Substitutions in a minibinder against a Mucilaginibacter PH domain-containing protein

Target sequence: MHLYTFIMDYKGGTYISQAEAADEQEAMIRWIENLETSEIKGFSKSDKRKIIKLGFSDDDKAIQITGMQNVWYFNARTKKGFAGINIIKTDK

Starting minibinder sequence: SSELIAELRRGGVVVEVYELPGGRALLRARLEDDPDFVQELVFADTDPEMVRQIQQRALNQVVQALAQ

Here is the predicted structure of the unmutated complex.
């Protein structure tokens, strides 16, 4: 188990959270499962449920940032736009 | 004066990527026939393969959303 830090950029806001997971792919699932949408303007509970239902396939896999270790990127789409998320493996 | 570093067009959707300071990139997805539809994404990687992957995913996401 490793600690991962998520930095989401969505519609001008920055939202930081953490989760424990075995790898970055599992971390993405933990991120969306734990996301508290009430504080995020324009990111509805319906958007969250849809992302969970669709899941993250091989085509949605987090992409390692070029030239960096332990830093990945992925995005998610809501009805109103894109959320961009960096994942950072945080050493304990 | 920001520099366009990638462009992808398919099915009436245009996805442009511009280079920003600090090794960041700005992606803009827009529709050719709806000038009010603009959606943006910022990421910290300007490597051509990374840019290509994110453009393709963003385009697919917009096309899928329009089909609903």
């Amino acid at each position: 188990m490793h600690l991962y830090t998520f930095i989401m950029d969505y519609k001008g806001g920055t939202y930081i959270s953490q989760a424990e997971a075995a790898d970055e792919q599992e971390a993405m699932i933990r991120w969306i499962e734990n996301l508290e949408t009430s504080e995020i303007k324009g990111f509805s509970k319906s958007d969250k449920r849809k992302i969970i239902k669709l899941g993250f396939s091989d085509d949605d896999k987090a992409i390692q940032i070029t030239g960096m270790q332990n830093v990945w990127y992925f995005n998610a789409r809501t009805k109103k736009g894109f959320a961009g998320i960096n994942i950072i493996k945080t050493d304990k | 004066s920001s520099e366009l570093i990638a462009e992808l067009r398919r099915g009436g959707v245009v996805v442009e990527v511009y280079e920003l300071p600090g090794g960041r990139a700005l992606l803009r997805a827009r529709l050719e026939d709806d000038p009010d539809f603009v959606q943006e994404l910022v990421f910290a990687d300007t490597d051509p393969e990374m840019v290509r992957q994110i453009q393709q995913r963003a385009l697919n996401q917009v096309v899928q959303a329009l089909a609903q």

All structures and outcomes described here come from computation, and none has been measured in the laboratory.

Problem: How does a design with the binder loop substitutions G23R/D47H compare with the starting sequence?

Solution: It is a far poorer predicted binder. Originally, binder Gly23 has no lasting contact with the target, while Asp47 rests against target Thr66. The variant cannot be placed on the target with confidence, so its contacts are unknown and neither substitution can be singled out. The starting design remains the incumbent, the best so far.

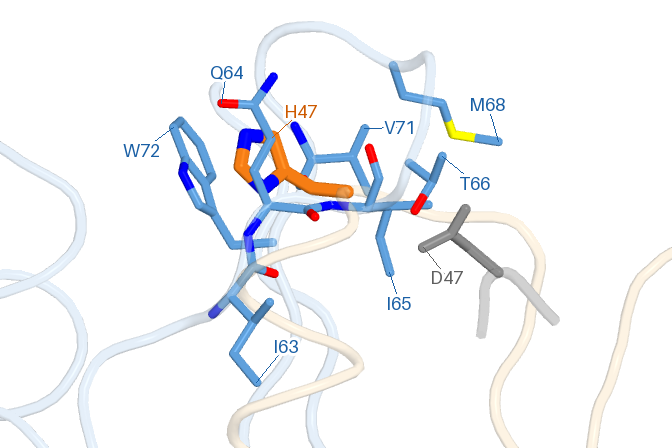
D47H overlaid on the starting pose near target Ile65 and Thr66, with the old side chain gray, the new one orange and target residues blue. In every panel, a dashed line is a polar contact in that particular model; the text goes by what most predictions agree on, which may be fewer bonds.

Problem: What follows from Q39E, in the binder's fourth strand?

Solution: This substitution is expected to reduce affinity sharply. Binder Gln39 hydrogen bonds to target Arg77 and packs against target Gly81 and Phe82. Glutamate is similar in size and would complement the arginine's charge, yet no reliable complex emerges. The contacts do not explain the loss, and Gln39 stays.

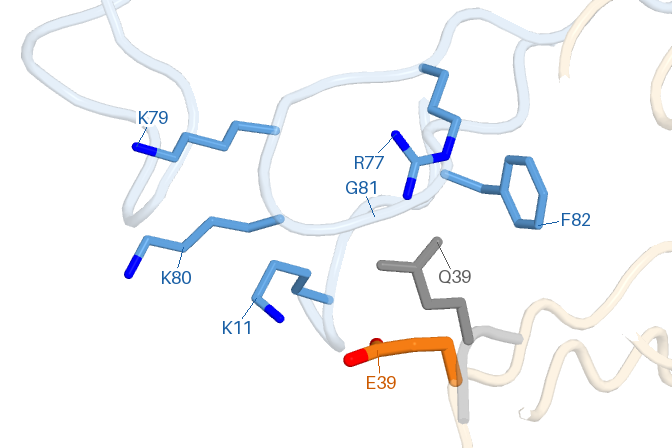
Q39E overlaid on the starting pose, with target Arg77, Gly81 and Phe82.

Problem: How does the starting design fare with G23R alone?

Solution: It becomes a much poorer predicted binder, with no dependable binding position. Binder Gly23 has no steady contact to lose, so the interface offers no explanation. G23R is, however, enough in this background to cause a loss like that of the first design. The incumbent stands.

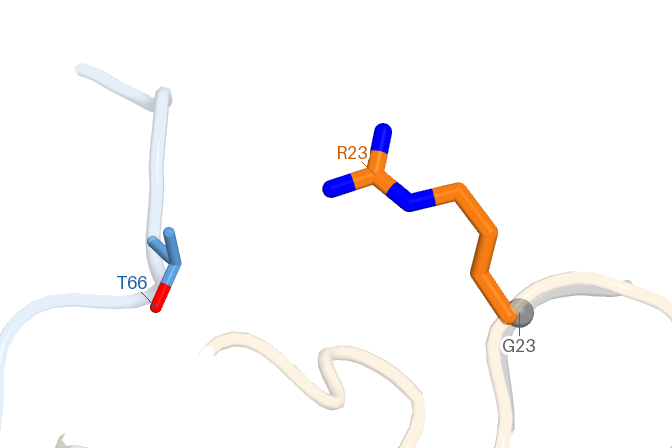
G23R overlaid on the starting pose, beside target Thr66.

Problem: What is the effect of A44P/D47H, both in the loop after the binder's fourth strand?

Solution: The pair is expected to enhance affinity. Binder Ala44 only grazes target Ile65, whereas Pro44 packs against target Tyr73. His47 rests on target Thr66 as the aspartate did, and binder Ile54 gains a contact with target Ile63. Proline stiffens a loop and fits well against aromatic rings, which may help here, though the substitutions share the credit. Both enter the new incumbent.

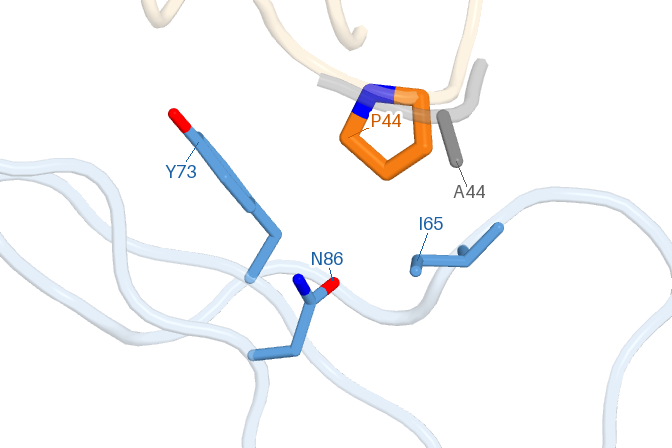
A44P with target Ile65, Tyr73 and Asn86.

Problem: How does the incumbent respond to I54L/A58K in its interface helix?

Solution: The result is a far poorer predicted binder whose placement is uncertain. In the incumbent, Ile54 packs against target Ile63 and Tyr73, and Ala58 against target Phe82. Leucine branches differently, and lysine puts a long, charged chain where a methyl group meets a ring. Either might spoil the fit, and neither is kept.

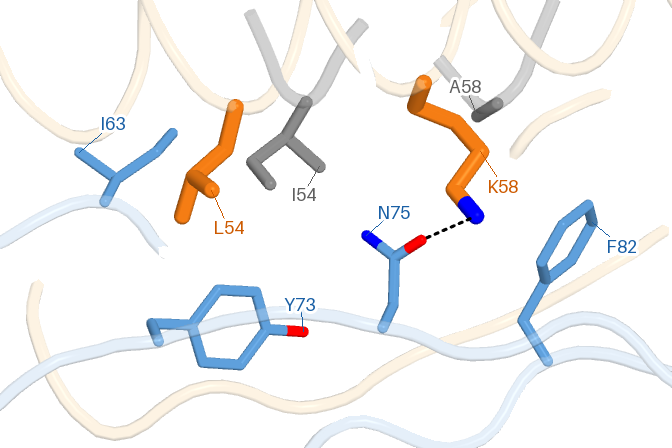
I54L/A58K with target Ile63, Tyr73, Asn75 and Phe82.

Problem: What does F37P, in the loop before the binder's fourth strand, do?

Solution: It is expected to reduce affinity. Binder Phe37 brushes target Arg77, while Pro37 has no persistent target contact. Losing so light a touch may not be the whole reason, since proline could also restrict the backbone leading into the strand. Phe37 is retained.

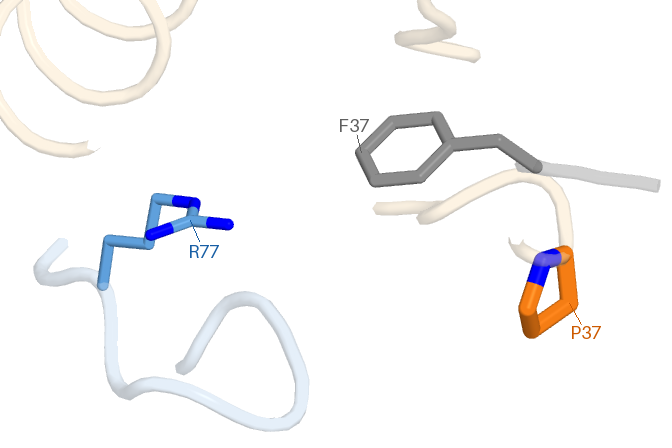
F37P beside target Arg77.

Problem: How does Q39Y/L41A/I54Y, spanning the binder's fourth strand and helix, compare with the incumbent?

Solution: This design is a much poorer predicted binder, and no trustworthy complex is found. All three original residues lie in the interface: Gln39 hydrogen bonds to target Arg77, Leu41 packs against target Asn75 and Phe82, and Ile54 against target Ile63 and Tyr73. Alanine could leave a hollow and the tyrosines could crowd their neighbors, but the effects cannot be separated. All are discarded.

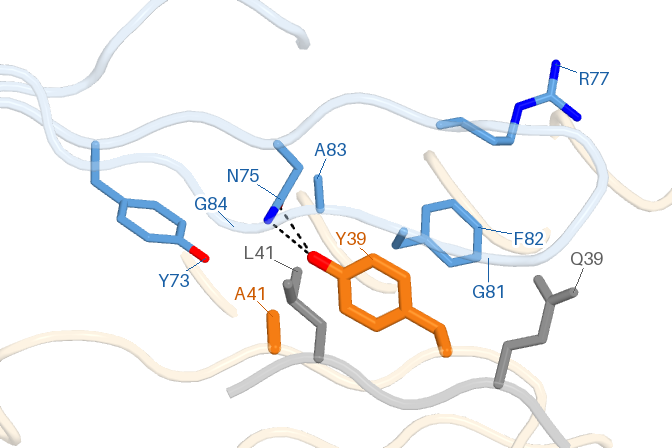
Q39Y/L41A with target Asn75, Arg77, Gly81 and Phe82.

Problem: What happens with G23R/P44A/V62I, which alters two binder loops and the helix?

Solution: The combination is expected to reduce affinity greatly. It removes the proline that meets target Tyr73, enlarges the valine that meets target Phe82, and restores the arginine already tried at binder position 23. With the binding position unresolved, any of these could be responsible. The incumbent is unchanged.

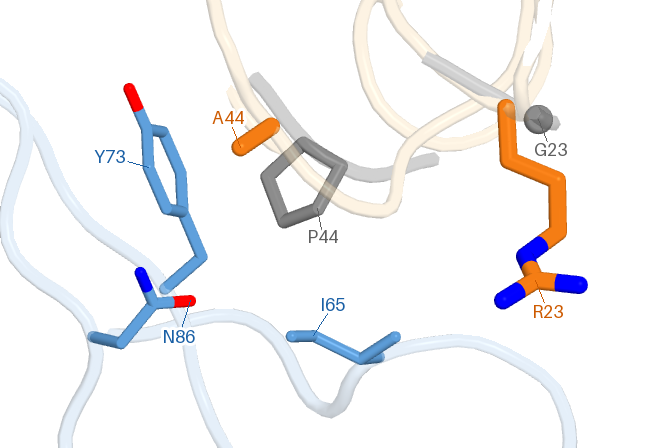
P44A/G23R overlaid on the incumbent's pose, with target Ile65, Tyr73 and Asn86.

Problem: How does L27R/N60I, in the binder's third strand and helix, turn out?

Solution: It gives a far poorer predicted binder that finds no convincing position on the target. The incumbent's Leu27 packs against target Phe82, while its Asn60 makes no steady contact. A charge beside that nonpolar patch may be costly, although the isoleucine cannot be ruled out as the cause. Both are dropped.

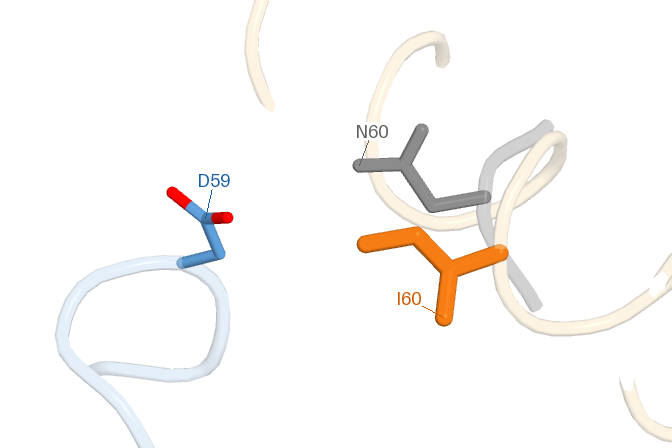
N60I overlaid on the incumbent's pose, near target Asp59.

Problem: What does Q39E do in the incumbent that carries Pro44 and His47?

Solution: Here it is expected to enhance affinity. The hydrogen bond from binder Gln39 to target Arg77 becomes a salt bridge from Glu39, and the packing against target Gly81 and Phe82 survives. Adding a complementary charge with little change of shape is a plausible source of the gain. The same substitution fares badly in the starting design, so the benefit appears to depend on the background, for reasons the contacts do not reveal. Glu39 is carried forward.

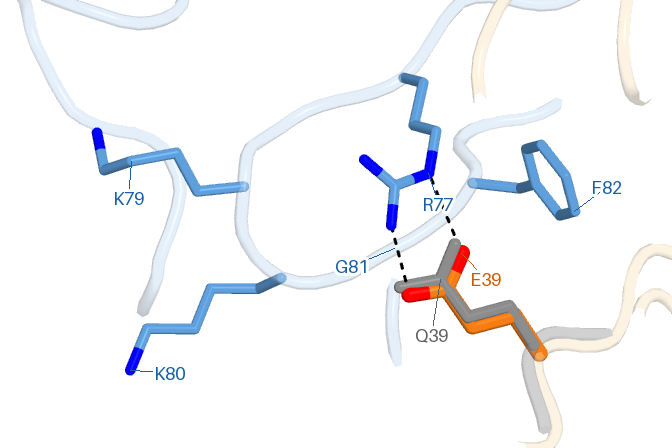
Q39E with target Arg77, Lys80, Gly81 and Phe82.

Problem: How does the new incumbent fare with G23R/M50R/Q55A, one substitution in a loop and two in the helix?

Solution: It becomes a much poorer predicted binder, without a reliable complex. Of the binder residues replaced, only Met50 has steady contacts, lying against target Ile63, Ile65 and Tyr73. Arginine seems ill suited to that hydrophobic patch, but this design does not isolate it. None of the three is adopted.

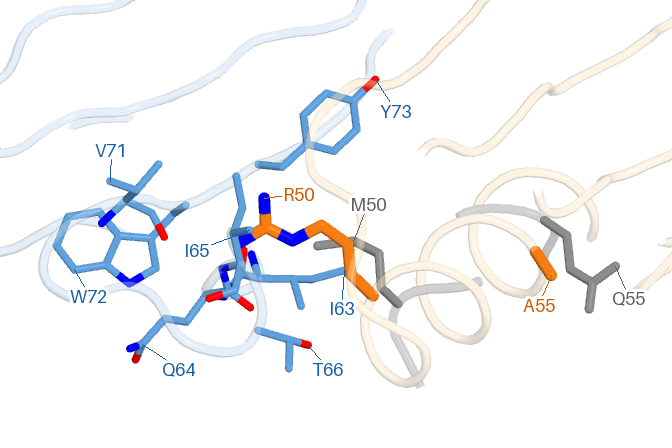
M50R/Q55A overlaid on the incumbent's pose, with target Ile63, Ile65 and Tyr73.

Problem: What is the outcome of G23R/M50R, with binder Gln55 left in place?

Solution: This pair is also expected to reduce affinity steeply, and the placement is again uncertain. Q55A is therefore not needed for the loss. The methionine's packing against target Ile63, Ile65 and Tyr73 is still at stake, but either arginine could be responsible. The incumbent holds.

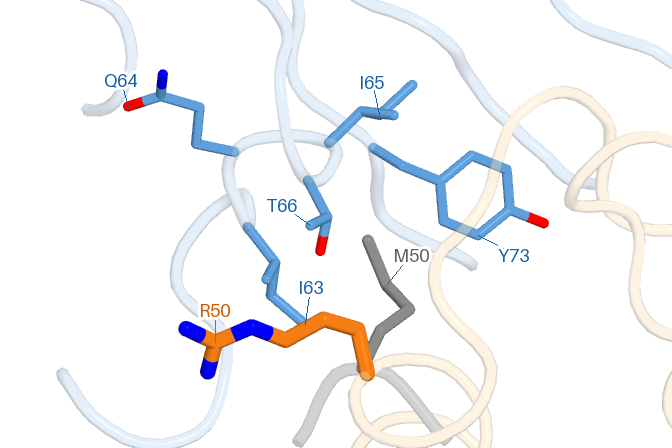
M50R overlaid on the incumbent's pose, with target Ile63, Gln64, Ile65 and Tyr73.

Problem: What comes of M50R/V62Y, both in the binder's helix?

Solution: The design is a far poorer predicted binder. It disturbs two nonpolar contacts together, that of binder Met50 with the patch around target Ile63 and that of binder Val62 with target Phe82. No credible complex shows how the replacements sit, and the pair is set aside.

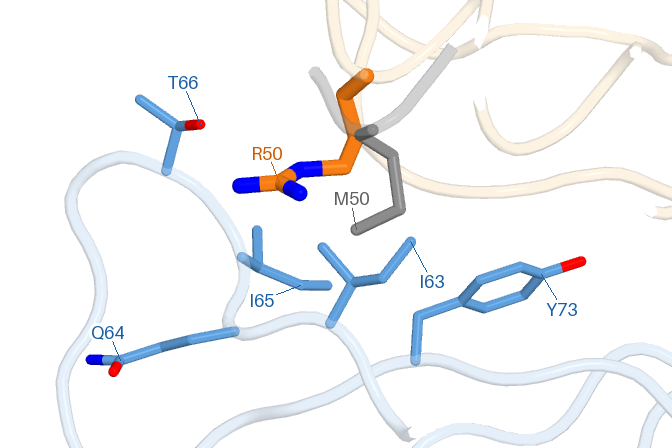
M50R with target Ile63, Ile65, Thr66 and Tyr73.

Problem: How does V62Y/Q64E, toward the end of the binder's helix, compare?

Solution: It is expected to reduce affinity severely. In the incumbent, Val62 packs against target Phe82, and Gln64 only skims target Leu54. The variant adds bulk at one site and negative charge at the other, and its binding position is too doubtful to tell which matters. Neither is kept.

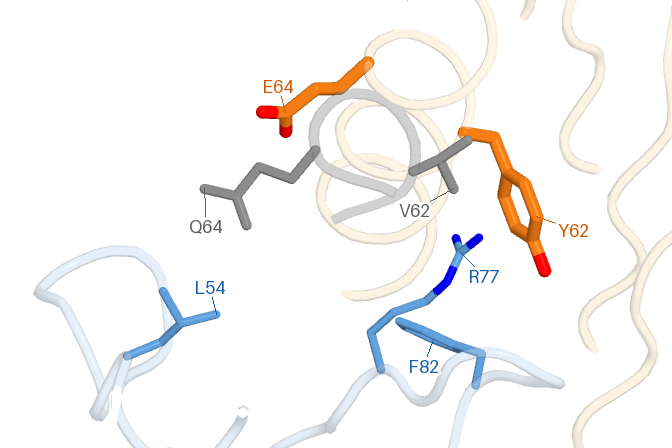
V62Y/Q64E with target Leu54, Arg77 and Phe82.

Problem: What does G23R/M50R/Q64E do to the incumbent?

Solution: It yields a much poorer predicted binder with no settled placement. Binder Met50 is again the only firmly engaged residue replaced. Putting a glutamate at position 64, next to target Leu54, does not rescue the two arginines, and the incumbent remains.

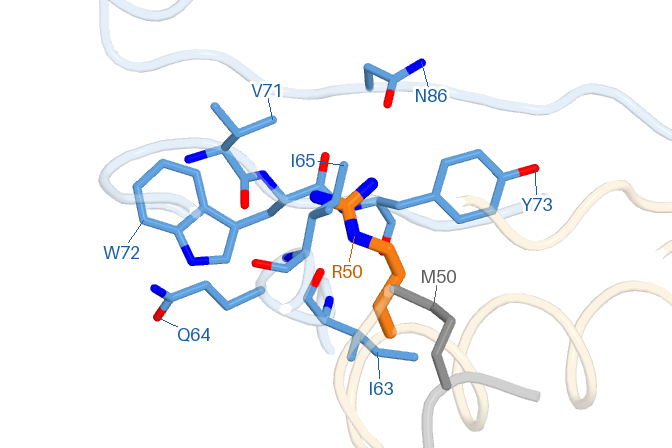
M50R overlaid on the incumbent's pose, with target Ile63, Ile65, Trp72 and Tyr73.

Problem: What is the effect of M50R by itself?

Solution: The single substitution is expected to reduce affinity drastically, leaving no reliable complex. Methionine is flexible and nonpolar, a good match for target Ile63, Ile65 and Tyr73, whereas an arginine there would probably bury a charge without a partner. That inference fits every design containing Arg50. Met50 stays.

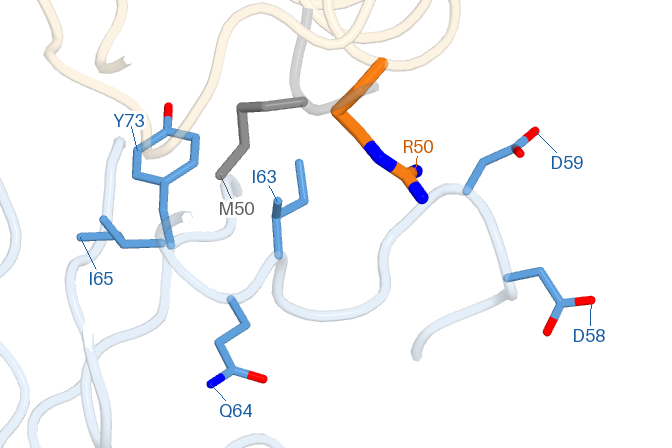
M50R with target Asp59, Ile63, Ile65 and Tyr73.

Problem: And what is the effect of V62Y by itself?

Solution: This design is a far poorer predicted binder. The compact binder Val62 lies against target Phe82, and with tyrosine in its place the complex is no longer modelled with confidence. The contacts supply no clear reason, and the incumbent keeps its valine.

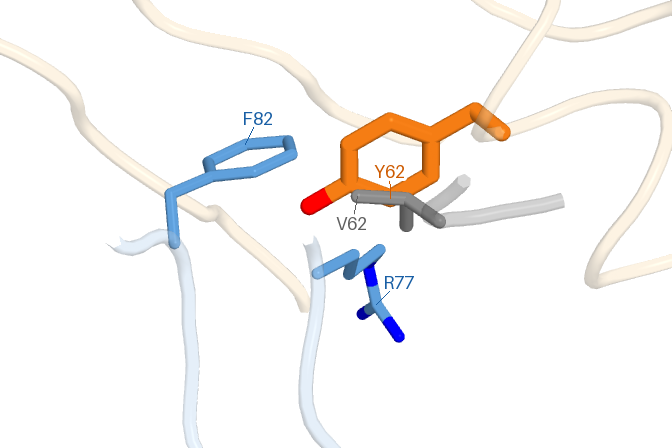
V62Y beside target Arg77 and Phe82.

Problem: How does G23R/Q55A/V62Y compare with the incumbent?

Solution: Together these substitutions are expected to enhance affinity. Binder Arg23 hydrogen bonds to the backbone of target Thr66, which the glycine did not reach. Tyr62 keeps the contact with target Phe82 and extends to target Arg77, while Ala55, like the glutamine before it, has no steady contact. Binder Gln61 gains a hydrogen bond to the backbone of target Asn75 and packs against target Ala76, although binder Leu27 loses touch with target Phe82.

A tyrosine ring can lie against both an aromatic ring and an arginine, and alanine favors a helix, so each may contribute. Yet every earlier design with any of these substitutions fares badly, and the contacts do not explain the reversal. The credit belongs to the combination, which becomes the incumbent.

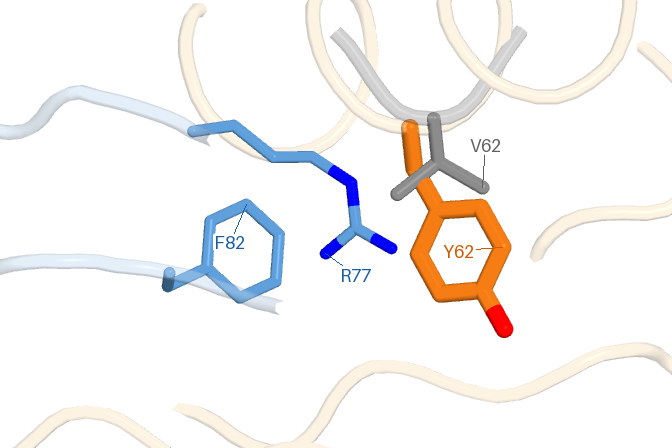
V62Y with target Arg77 and Phe82.

Problem: What does F43I, in the binder's fourth strand, do?

Solution: It is expected to leave affinity about the same. Binder Ile43 packs against target Tyr73 as Phe43 does. Binder Val42 gains a backbone hydrogen bond to that tyrosine and Pro44 reaches target Ile65, while binder Asp45 stops packing against target Thr66. The site seems to accept either an aromatic or a branched nonpolar side chain. With no clear advantage, the incumbent keeps Phe43.

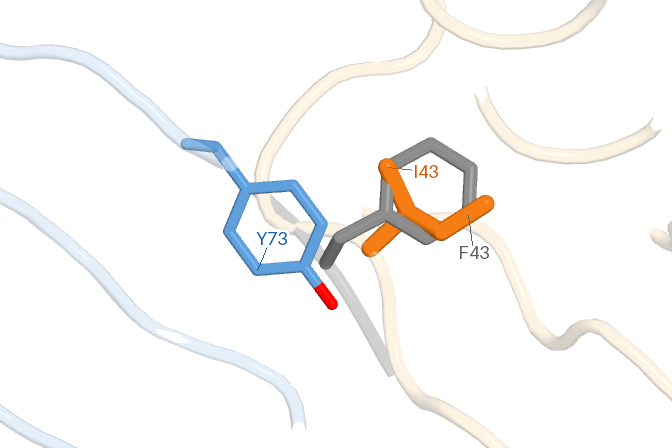
F43I beside target Tyr73.

The best design overall carries G23R/Q39E/A44P/D47H/Q55A/V62Y. It is a far better predicted binder than the starting design, and its interface is modelled with confidence.

Final sequence: SSELIAELRRGGVVVEVYELPGRRALLRARLEDDPDFVEELVFPDTHPEMVRQIAQRALNQYVQALAQ

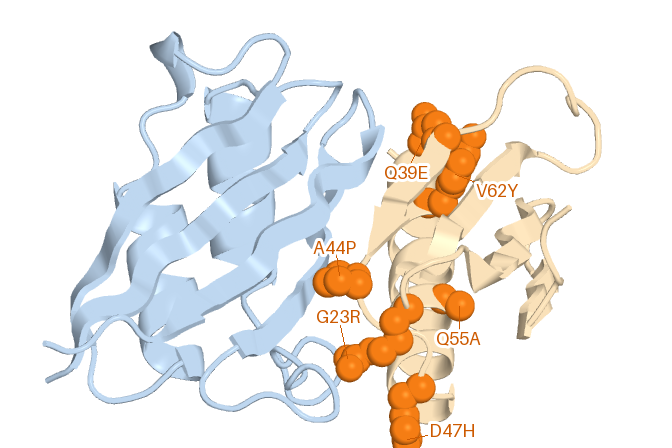
The final complex, with the target pale blue, the binder pale orange and the side chains that differ from the start as orange spheres.

The predictions favor a binder that covers two nonpolar areas of this target. The one formed by target Ile63, Ile65 and Tyr73 suits methionine at binder position 50, isoleucine at 54, proline at 44, and phenylalanine or isoleucine at 43. The other, around target Phe82, is met by the binder's small Ala29 and Ala58, its Leu41 and, in the company of Arg23 and Ala55, its Tyr62.

Around these areas, the predictions favor matched polar partners. Binder Glu39 pairs with target Arg77, and binder Arg23 and Asp45 hydrogen bond to target Thr66, with His47 alongside. From the binder's helix and tail, Arg57 bonds to the backbone of target Asp59 and Lys61, Gln61 to target Asn75, and Gln68 to target Lys50.

The clearest things to avoid are arginine at binder position 50 and proline at 37. Positive charges at 27 and 58, alanine at 41 and replacements for Ile54 also look unfavorable, though they appear only in combinations. Finally, Arg23, Glu39 and Tyr62 each lower predicted affinity in one background yet belong to the best design, so each is favored only in the sequence context that supports it.